# Designing an antibody Fv against a putative pre-16S rRNA nuclease

The target was a putative pre-16S rRNA nuclease from Pseudomonadota.

Target sequence (residues unprefixed): MTQTLLAFDYGTRKIGVAAGQDDTGSAQGVATIPTPSAVAQWDKIDALIDEWQPDTLVIGLALNGAREETTLSRLARQFGKQLHTRFGRDVRYIDETLTSDAADTLIRESQPAGKRITRRRQKARDQIAAELILQTYLHEQSDT

Starting Fv (heavy chain H:, light chain L:, each numbered sequentially): VH: QITLKESGPTLVKPTQTLTLTCTFSGFSLSTPDLGVSWIRQPPGKALEWLASIDDDDEEDYNPSLKSRLTVTKDTSKNQVVLTMTNMDPVDTATYYCARGTLYAFDYWGQGTLVTVSS VL: DIQMTQSPSSLSTSVGDRVTITCRASQDVETAVAWYQQKPGKAPKLLIYDASNLQSGVASRFSGSGSGTDFTFTISSLQPEDVATYFCQQDLYVPETFGQGTKLEIK

The predicted pose of the binder on its target:
């Protein structure tokens, strides 16, 4: 039975979202949701759940180099609990080495000083990060 | 069919405030990852991005003009409004509103020429 | 601000000819470049986004390539309706900036 999935790249300022299906292994970025003051905008998440009707929700965990919990990974787990409580859907977690926030920080710091990335490109990067989370999850499921 | 249309005054005196309205149809700013931008083109010169507002109510402004610009939206009316204070003859240009996706401005209004003259 | 410098500033060529326009960014903008066509008195029309992707509904004779600082826009076989000004735009850094344009005419 084909499952539809949503993957979330949780961040303190925004959440990247990708959708996909387990039988095709496809992942496509579908939204970036702001999280002002680390609070998710649940009306926008409701709309995505209604649109995609996912069977499984996947959350990336930004663990440190020793694969230990970080402040961000603990917040991502809290977000996952909120998703489960609100929607009753299956919530899964995937270990990742980089998140959109970490990748964005490295790119911005290595780019010309004082240049700010456009909001549109920030959203695109967040969605690509969510795609990678979903692809990694689907790949690990197929290898087991 | 996606359309955008600019409306507002075509003649403004120096120091006055310009208010332009973009009315659009065929899409909504409740749709994720869409935005509306204001972009101007002085006669015979390059386009200049002014301001944007997106589905998340996030506003962004050209830093060189930020103190003079305000952009707002009314999602229920499919409208975006640009306000630009302290107009000067160098601000004479065709003003466009355009829909922004993550990668480009894919639909543009016809533009409105705003002349700033005594 | 990122400057986008186009070359040539104008050109005149024949129907059926291959047209090449270049755009150089003053700094690395990855693939974040779009190309637009603007006819006199009309709004710009998007042709190419993210350096090389053809916008839906745009003729396949238009193409784009490049990354980093050097970008190329090509019309494989010029048609009479292609008389216009063409310009590039970077969308990676704020403010988004546009090239000065290349005016294309037919002999």

All structures and binding outcomes here were computed predictions, not measurements.

## 1. H:Pro32→Phe

H:Pro32, in CDR-H1, had no consistent contact with the target. The binder bearing H:Pro32→Phe was predicted to stick better than the starting design, and became the current lead. The new ring rested against Ala31, Lys44 and Leu48, while L:Tyr93 reached Pro112. The larger side chain probably buried nonpolar surface that proline had left exposed.

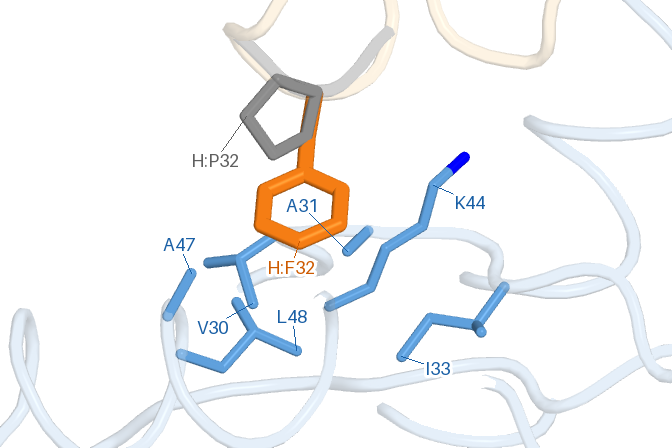
H:Pro32→Phe, old side chain gray and new one orange, with target residues including Ala31, Lys44 and Leu48 in blue. These views use one predicted model apiece and draw its polar contacts as dashes; a bond that most other predictions lack is treated as absent in the text.

## 2. H:Leu102→Phe + L:Leu92→Val

H:Leu102 in CDR-H3 touched Lys123 and Ala124; L:Leu92 in CDR-L3 touched Ile117 and Arg121. With both substitutions in place, modelled engagement was far worse than for the current lead. Phenylalanine reached Gln127, but valine kept only the backbone hydrogen bond to Thr118, and H:Tyr103 came away from Arg121 and Ala124. Lost packing was a likely cause, though neither substitution was tested alone.

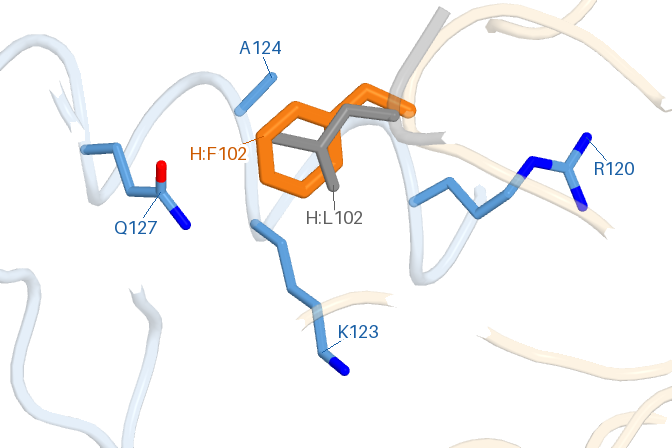
H:Leu102→Phe with target Arg120, Lys123, Ala124 and Gln127.

## 3. H:Asp56→Asn

H:Asp56 in CDR-H2 lay against Pro34 and formed salt bridges with Lys44 and Lys123. Applied to the current lead, H:Asp56→Asn favored predicted binding and was kept. Asparagine stayed against Pro34 and hydrogen-bonded to Lys44 and the Thr32 backbone. Unlike aspartate, an amide can donate a hydrogen bond, which may have outweighed the lost charge.

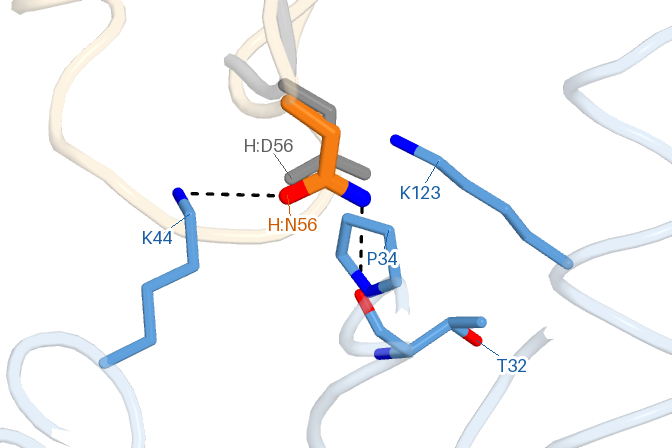
H:Asp56→Asn with target Thr32, Pro34, Lys44 and Lys123.

## 4. H:Thr101→Tyr

H:Thr101 in CDR-H3 hydrogen-bonded to Arg120 through its backbone. Set against the current lead, the tyrosine variant showed inferior computed binding. Tyrosine only grazed Arg120, whose hydrogen bond passed to H:Leu102, while L:Ala32 lost Arg121 and L:Tyr93 lost Pro112. The bulky ring may have shifted the loop and its neighbors.

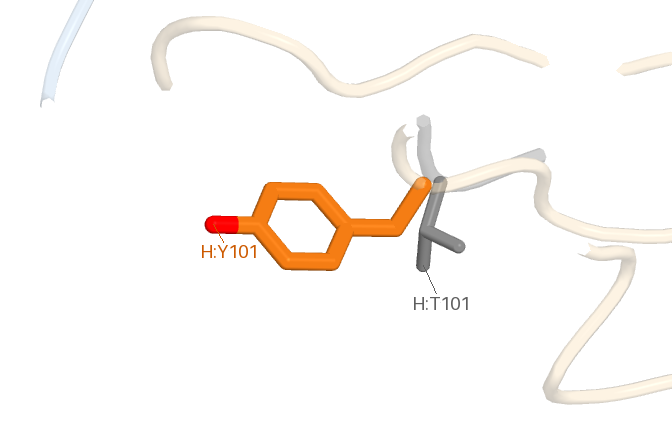
H:Thr101→Tyr, with no target residue near enough to draw.

## 5. H:Asp33→Asn + H:Gly35→Ser

In CDR-H1, H:Asp33 hydrogen-bonded to Gln127, and H:Gly35 made no lasting contact. When both were substituted, predicted affinity rose, and this candidate became the current lead. Asparagine held Gln127 and added a hydrogen bond to the Val30 backbone; serine just brushed Arg120. Another amide pairing with target backbone was a plausible explanation, but serine's share could not be separated.

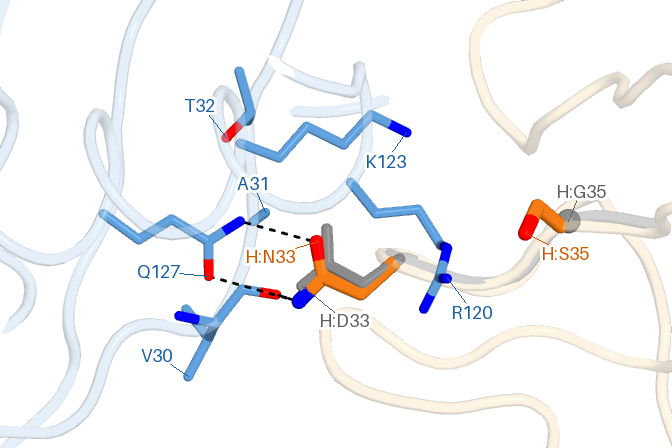
H:Asp33→Asn + H:Gly35→Ser with target Val30, Arg120 and Gln127.

## 6. H:Asn56→Gln

H:Asn56 touched Pro34 and hydrogen-bonded to Lys44 and the Thr32 backbone. The prediction was that H:Asn56→Gln would compromise binding, so asparagine stayed. Glutamine retained Thr32 and Pro34 and leaned on Lys123, but lost the Lys44 bond. Its extra carbon probably made the amide a poorer fit between Thr32 and Lys44.

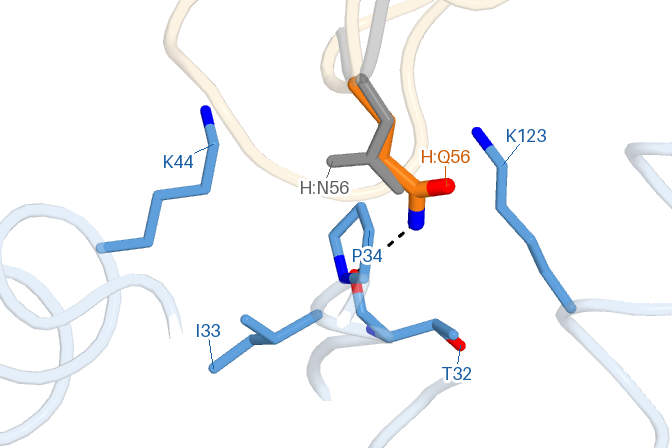
H:Asn56→Gln with target Thr32, Pro34, Lys44 and Lys123.

## 7. H:Asp54→Arg + L:Leu92→Lys

H:Asp54 in CDR-H2 formed a salt bridge with Lys123, while L:Leu92 sat against Ile117 and Arg121. The binder bearing both substitutions was expected to stick far worse than the current lead. No reliable complex emerged, so contacts could not explain the result. Repulsion from this arginine- and lysine-rich surface seemed likely, with either substitution or both responsible.

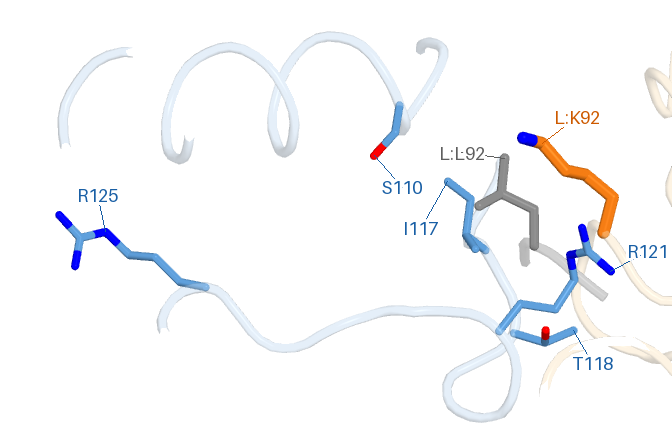
L:Leu92→Lys with target Ile117, Thr118, Arg121 and Arg125.

## 8. H:Phe105→Tyr

H:Phe105 in CDR-H3 rested on Arg120. With tyrosine in place, the target was predicted to be engaged about as well as by the current lead, which stood. The ring still met Arg120, and L:Asp91 gained packing there. The added hydroxyl apparently contributed little.

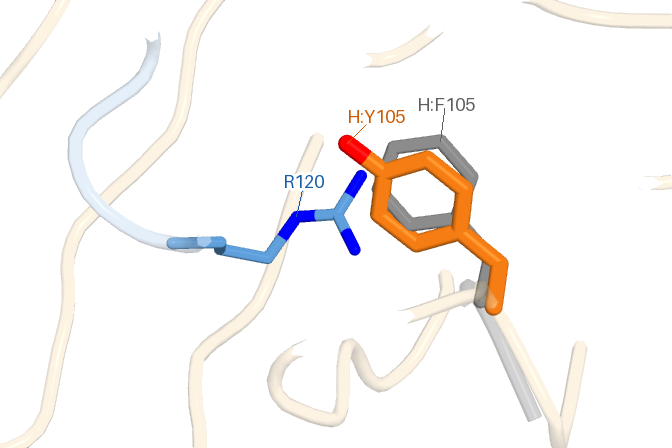
H:Phe105→Tyr with target Arg120.

## 9. L:Val94→Lys

L:Val94 in CDR-L3 touched Arg116 and Thr118 and shared a backbone hydrogen bond with Arg116. Set against the current lead, the lysine variant was about equal in computed binding and was not kept. The backbone bond survived, though lysine put positive charge beside Arg116. H:Asp60 lost its Arg116 salt bridge, perhaps offset by one between H:Glu58 and Arg119.

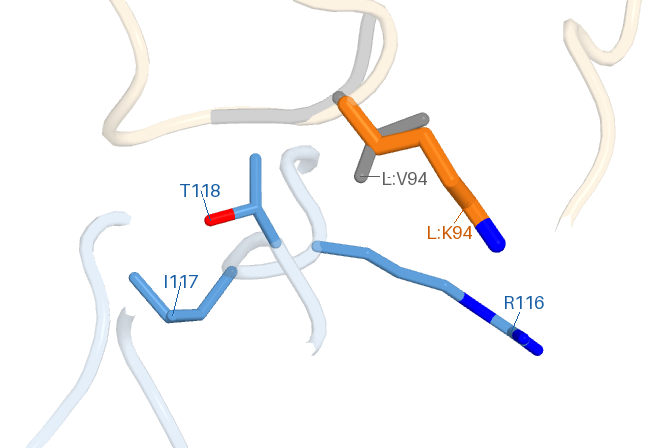
L:Val94→Lys with target Arg116, Ile117 and Thr118.

## 10. H:Asn33→Val + L:Ala32→Val

H:Asn33 hydrogen-bonded to Val30 and Gln127, and L:Ala32 in CDR-L1 touched Arg121. With both changed to valine, predicted affinity fell far below the current lead's. The binder could not be placed with confidence, leaving the cause uncertain. Valine cannot make asparagine's side-chain hydrogen bonds, and in place of alanine it may have crowded Arg121.

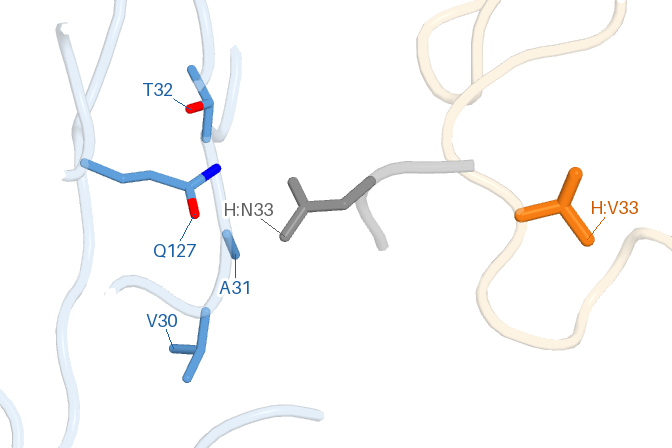
H:Asn33→Val laid onto the earlier design's pose, with target Val30, Ala31, Thr32 and Gln127.

## 11. L:Gln89→Ala

L:Gln89 in CDR-L3 scarcely reached Arg120. The prediction was that alanine would leave binding essentially untouched, and the current lead stood. Alanine had no persistent target contact, suggesting that glutamine's glancing one mattered little.

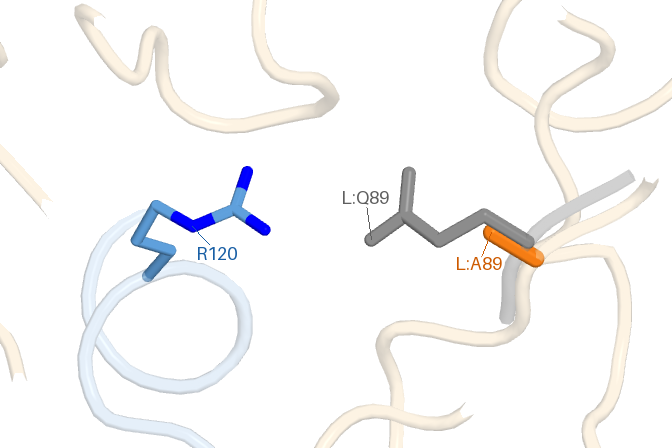
L:Gln89→Ala with target Arg120.

## 12. H:Tyr61→Arg

H:Tyr61 in CDR-H2 only skimmed Arg116. Applied to the current lead, arginine was modelled as binding-neutral and was not adopted. It too just skimmed Arg116; elsewhere, L:Gln27 met Lys115 and H:Asp60 lost its Arg119 salt bridge. The position was probably peripheral enough to tolerate positive charge.

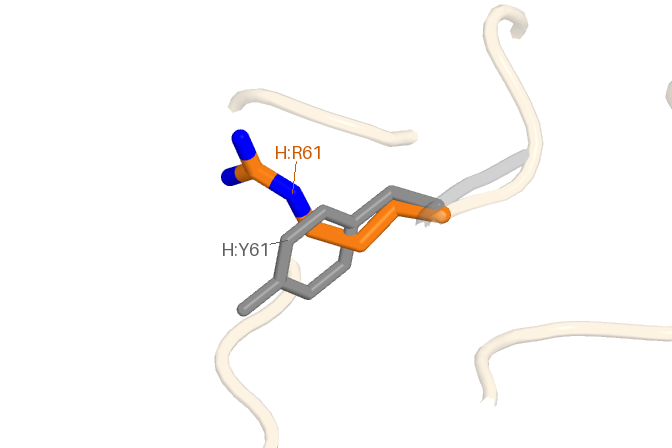
H:Tyr61→Arg, with no target residue close enough to show.

## 13. L:Asp91→Gly + L:Val94→Asp

L:Asp91 in CDR-L3 formed salt bridges with Arg120 and Arg121, while L:Val94 lay against Arg116 and Thr118. The binder bearing both substitutions was predicted to stick about as well as the current lead, which was retained. Those salt bridges vanished, but both positions kept their backbone hydrogen bonds, to Thr118 and Arg116 respectively. The relocated negative charge, or new bonds such as H:Ala104 to Arg120, may have compensated.

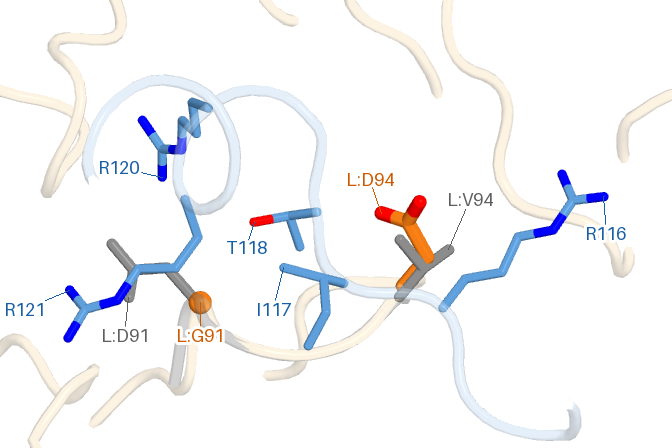
L:Asp91→Gly + L:Val94→Asp with target Arg116, Thr118, Arg120 and Arg121.

## 14. L:Val94→Ile

L:Val94 contacted Arg116 and Thr118 as before. With isoleucine in place, modelled engagement roughly matched the current lead's, so valine stayed. Isoleucine added contact with Ile117 and, like lysine and aspartate, preserved the backbone bond to Arg116. The main chain seemed to matter more here than the side chain.

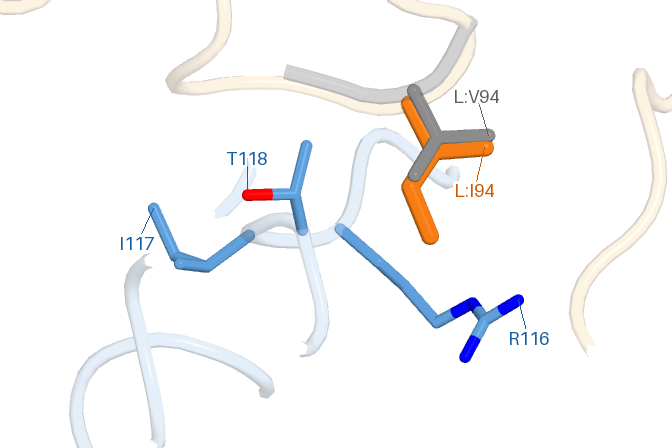
L:Val94→Ile with target Arg116, Ile117 and Thr118.

## 15. H:Phe32→Pro + H:Asn33→Asp

This candidate restored two starting residues where H:Phe32 touched Ala31, Lys44 and Leu48 and H:Asn33 bonded to Val30 and Gln127. Set against the current lead, its computed binding was inferior. Proline reached only Ala31, and aspartate only Gln127. Since H:Ser35 remained, the result supported the value of the replaced pair without dividing the credit.

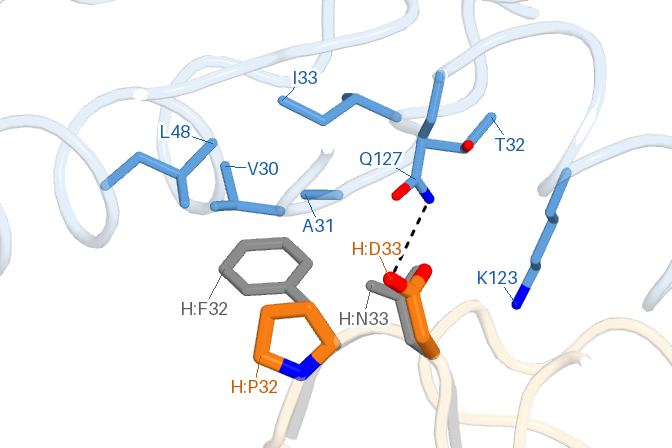
H:Phe32→Pro + H:Asn33→Asp with target Val30, Ala31, Leu48 and Gln127.

## 16. L:Tyr93→Ser

L:Tyr93 in CDR-L3 lay across Pro112, Lys115 and Ile117. The prediction was that serine would leave binding about unchanged, and it was not kept. Serine gave up that packing and merely grazed Arg116 and Thr118. The ring's contacts with this target loop were apparently dispensable, for reasons the structure left unclear.

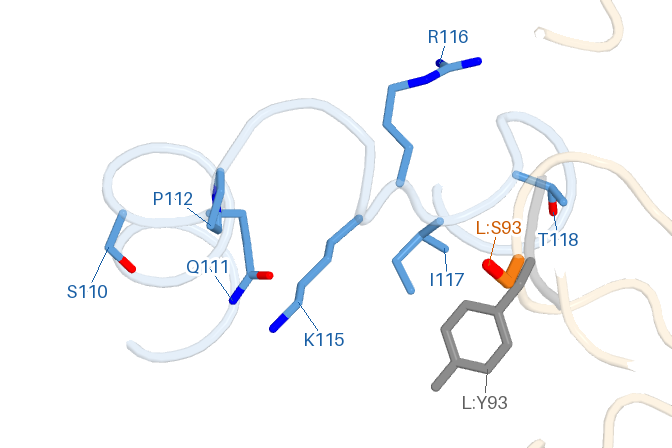
L:Tyr93→Ser with target Pro112, Lys115, Arg116, Ile117 and Thr118.

## What this target wants from a binder

The best design was candidate 5, carrying H:Pro32→Phe + H:Asp33→Asn + H:Gly35→Ser + H:Asp56→Asn. It was predicted to bind far better than the start, with a confidently modelled interface.

Final sequence: VH: QITLKESGPTLVKPTQTLTLTCTFSGFSLSTFNLSVSWIRQPPGKALEWLASIDDNDEEDYNPSLKSRLTVTKDTSKNQVVLTMTNMDPVDTATYYCARGTLYAFDYWGQGTLVTVSS VL: DIQMTQSPSSLSTSVGDRVTITCRASQDVETAVAWYQQKPGKAPKLLIYDASNLQSGVASRFSGSGSGTDFTFTISSLQPEDVATYFCQQDLYVPETFGQGTKLEIK

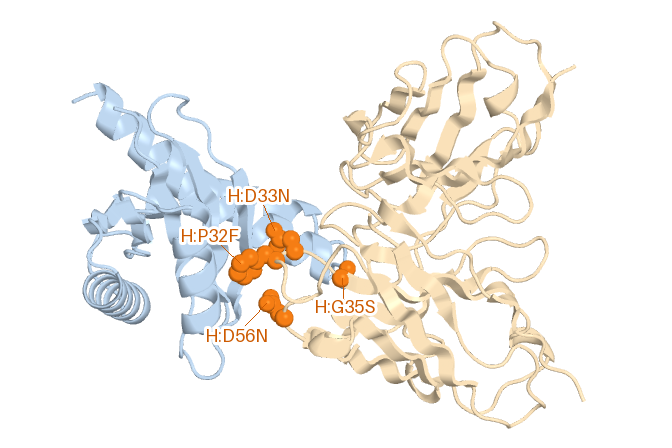
The final complex, target pale blue and binder pale orange, with side chains that differ from the start as orange spheres.

The predictions favored an aromatic ring at H:32, against Ala31, Lys44 and Leu48, and short amides that bonded to the backbone of the Val30–Pro34 strand. Asparagine beat both aspartate and glutamine at H:56. It also looked useful at H:33, although that position was never changed alone.

Along the basic stretch from Arg116 to Arg125, the favored design offered acidic partners: H:Asp54, H:Asp55, H:Asp60, L:Glu30, L:Asp50, L:Asp91 and L:Glu96. Packing came from H:Leu102, H:Tyr103, L:Leu92 and a ring at H:105, and CDR-L3 supplied backbone hydrogen bonds. Not every salt bridge appeared essential, and H:61, L:89, L:93 and L:94 tolerated the changes tried without predicted gain.

The predictions argued against a bulky ring at H:101, and most strongly against three paired changes: positive charges at H:54 and L:92, a larger H:102 with a smaller L:92, and valines at H:33 and L:32.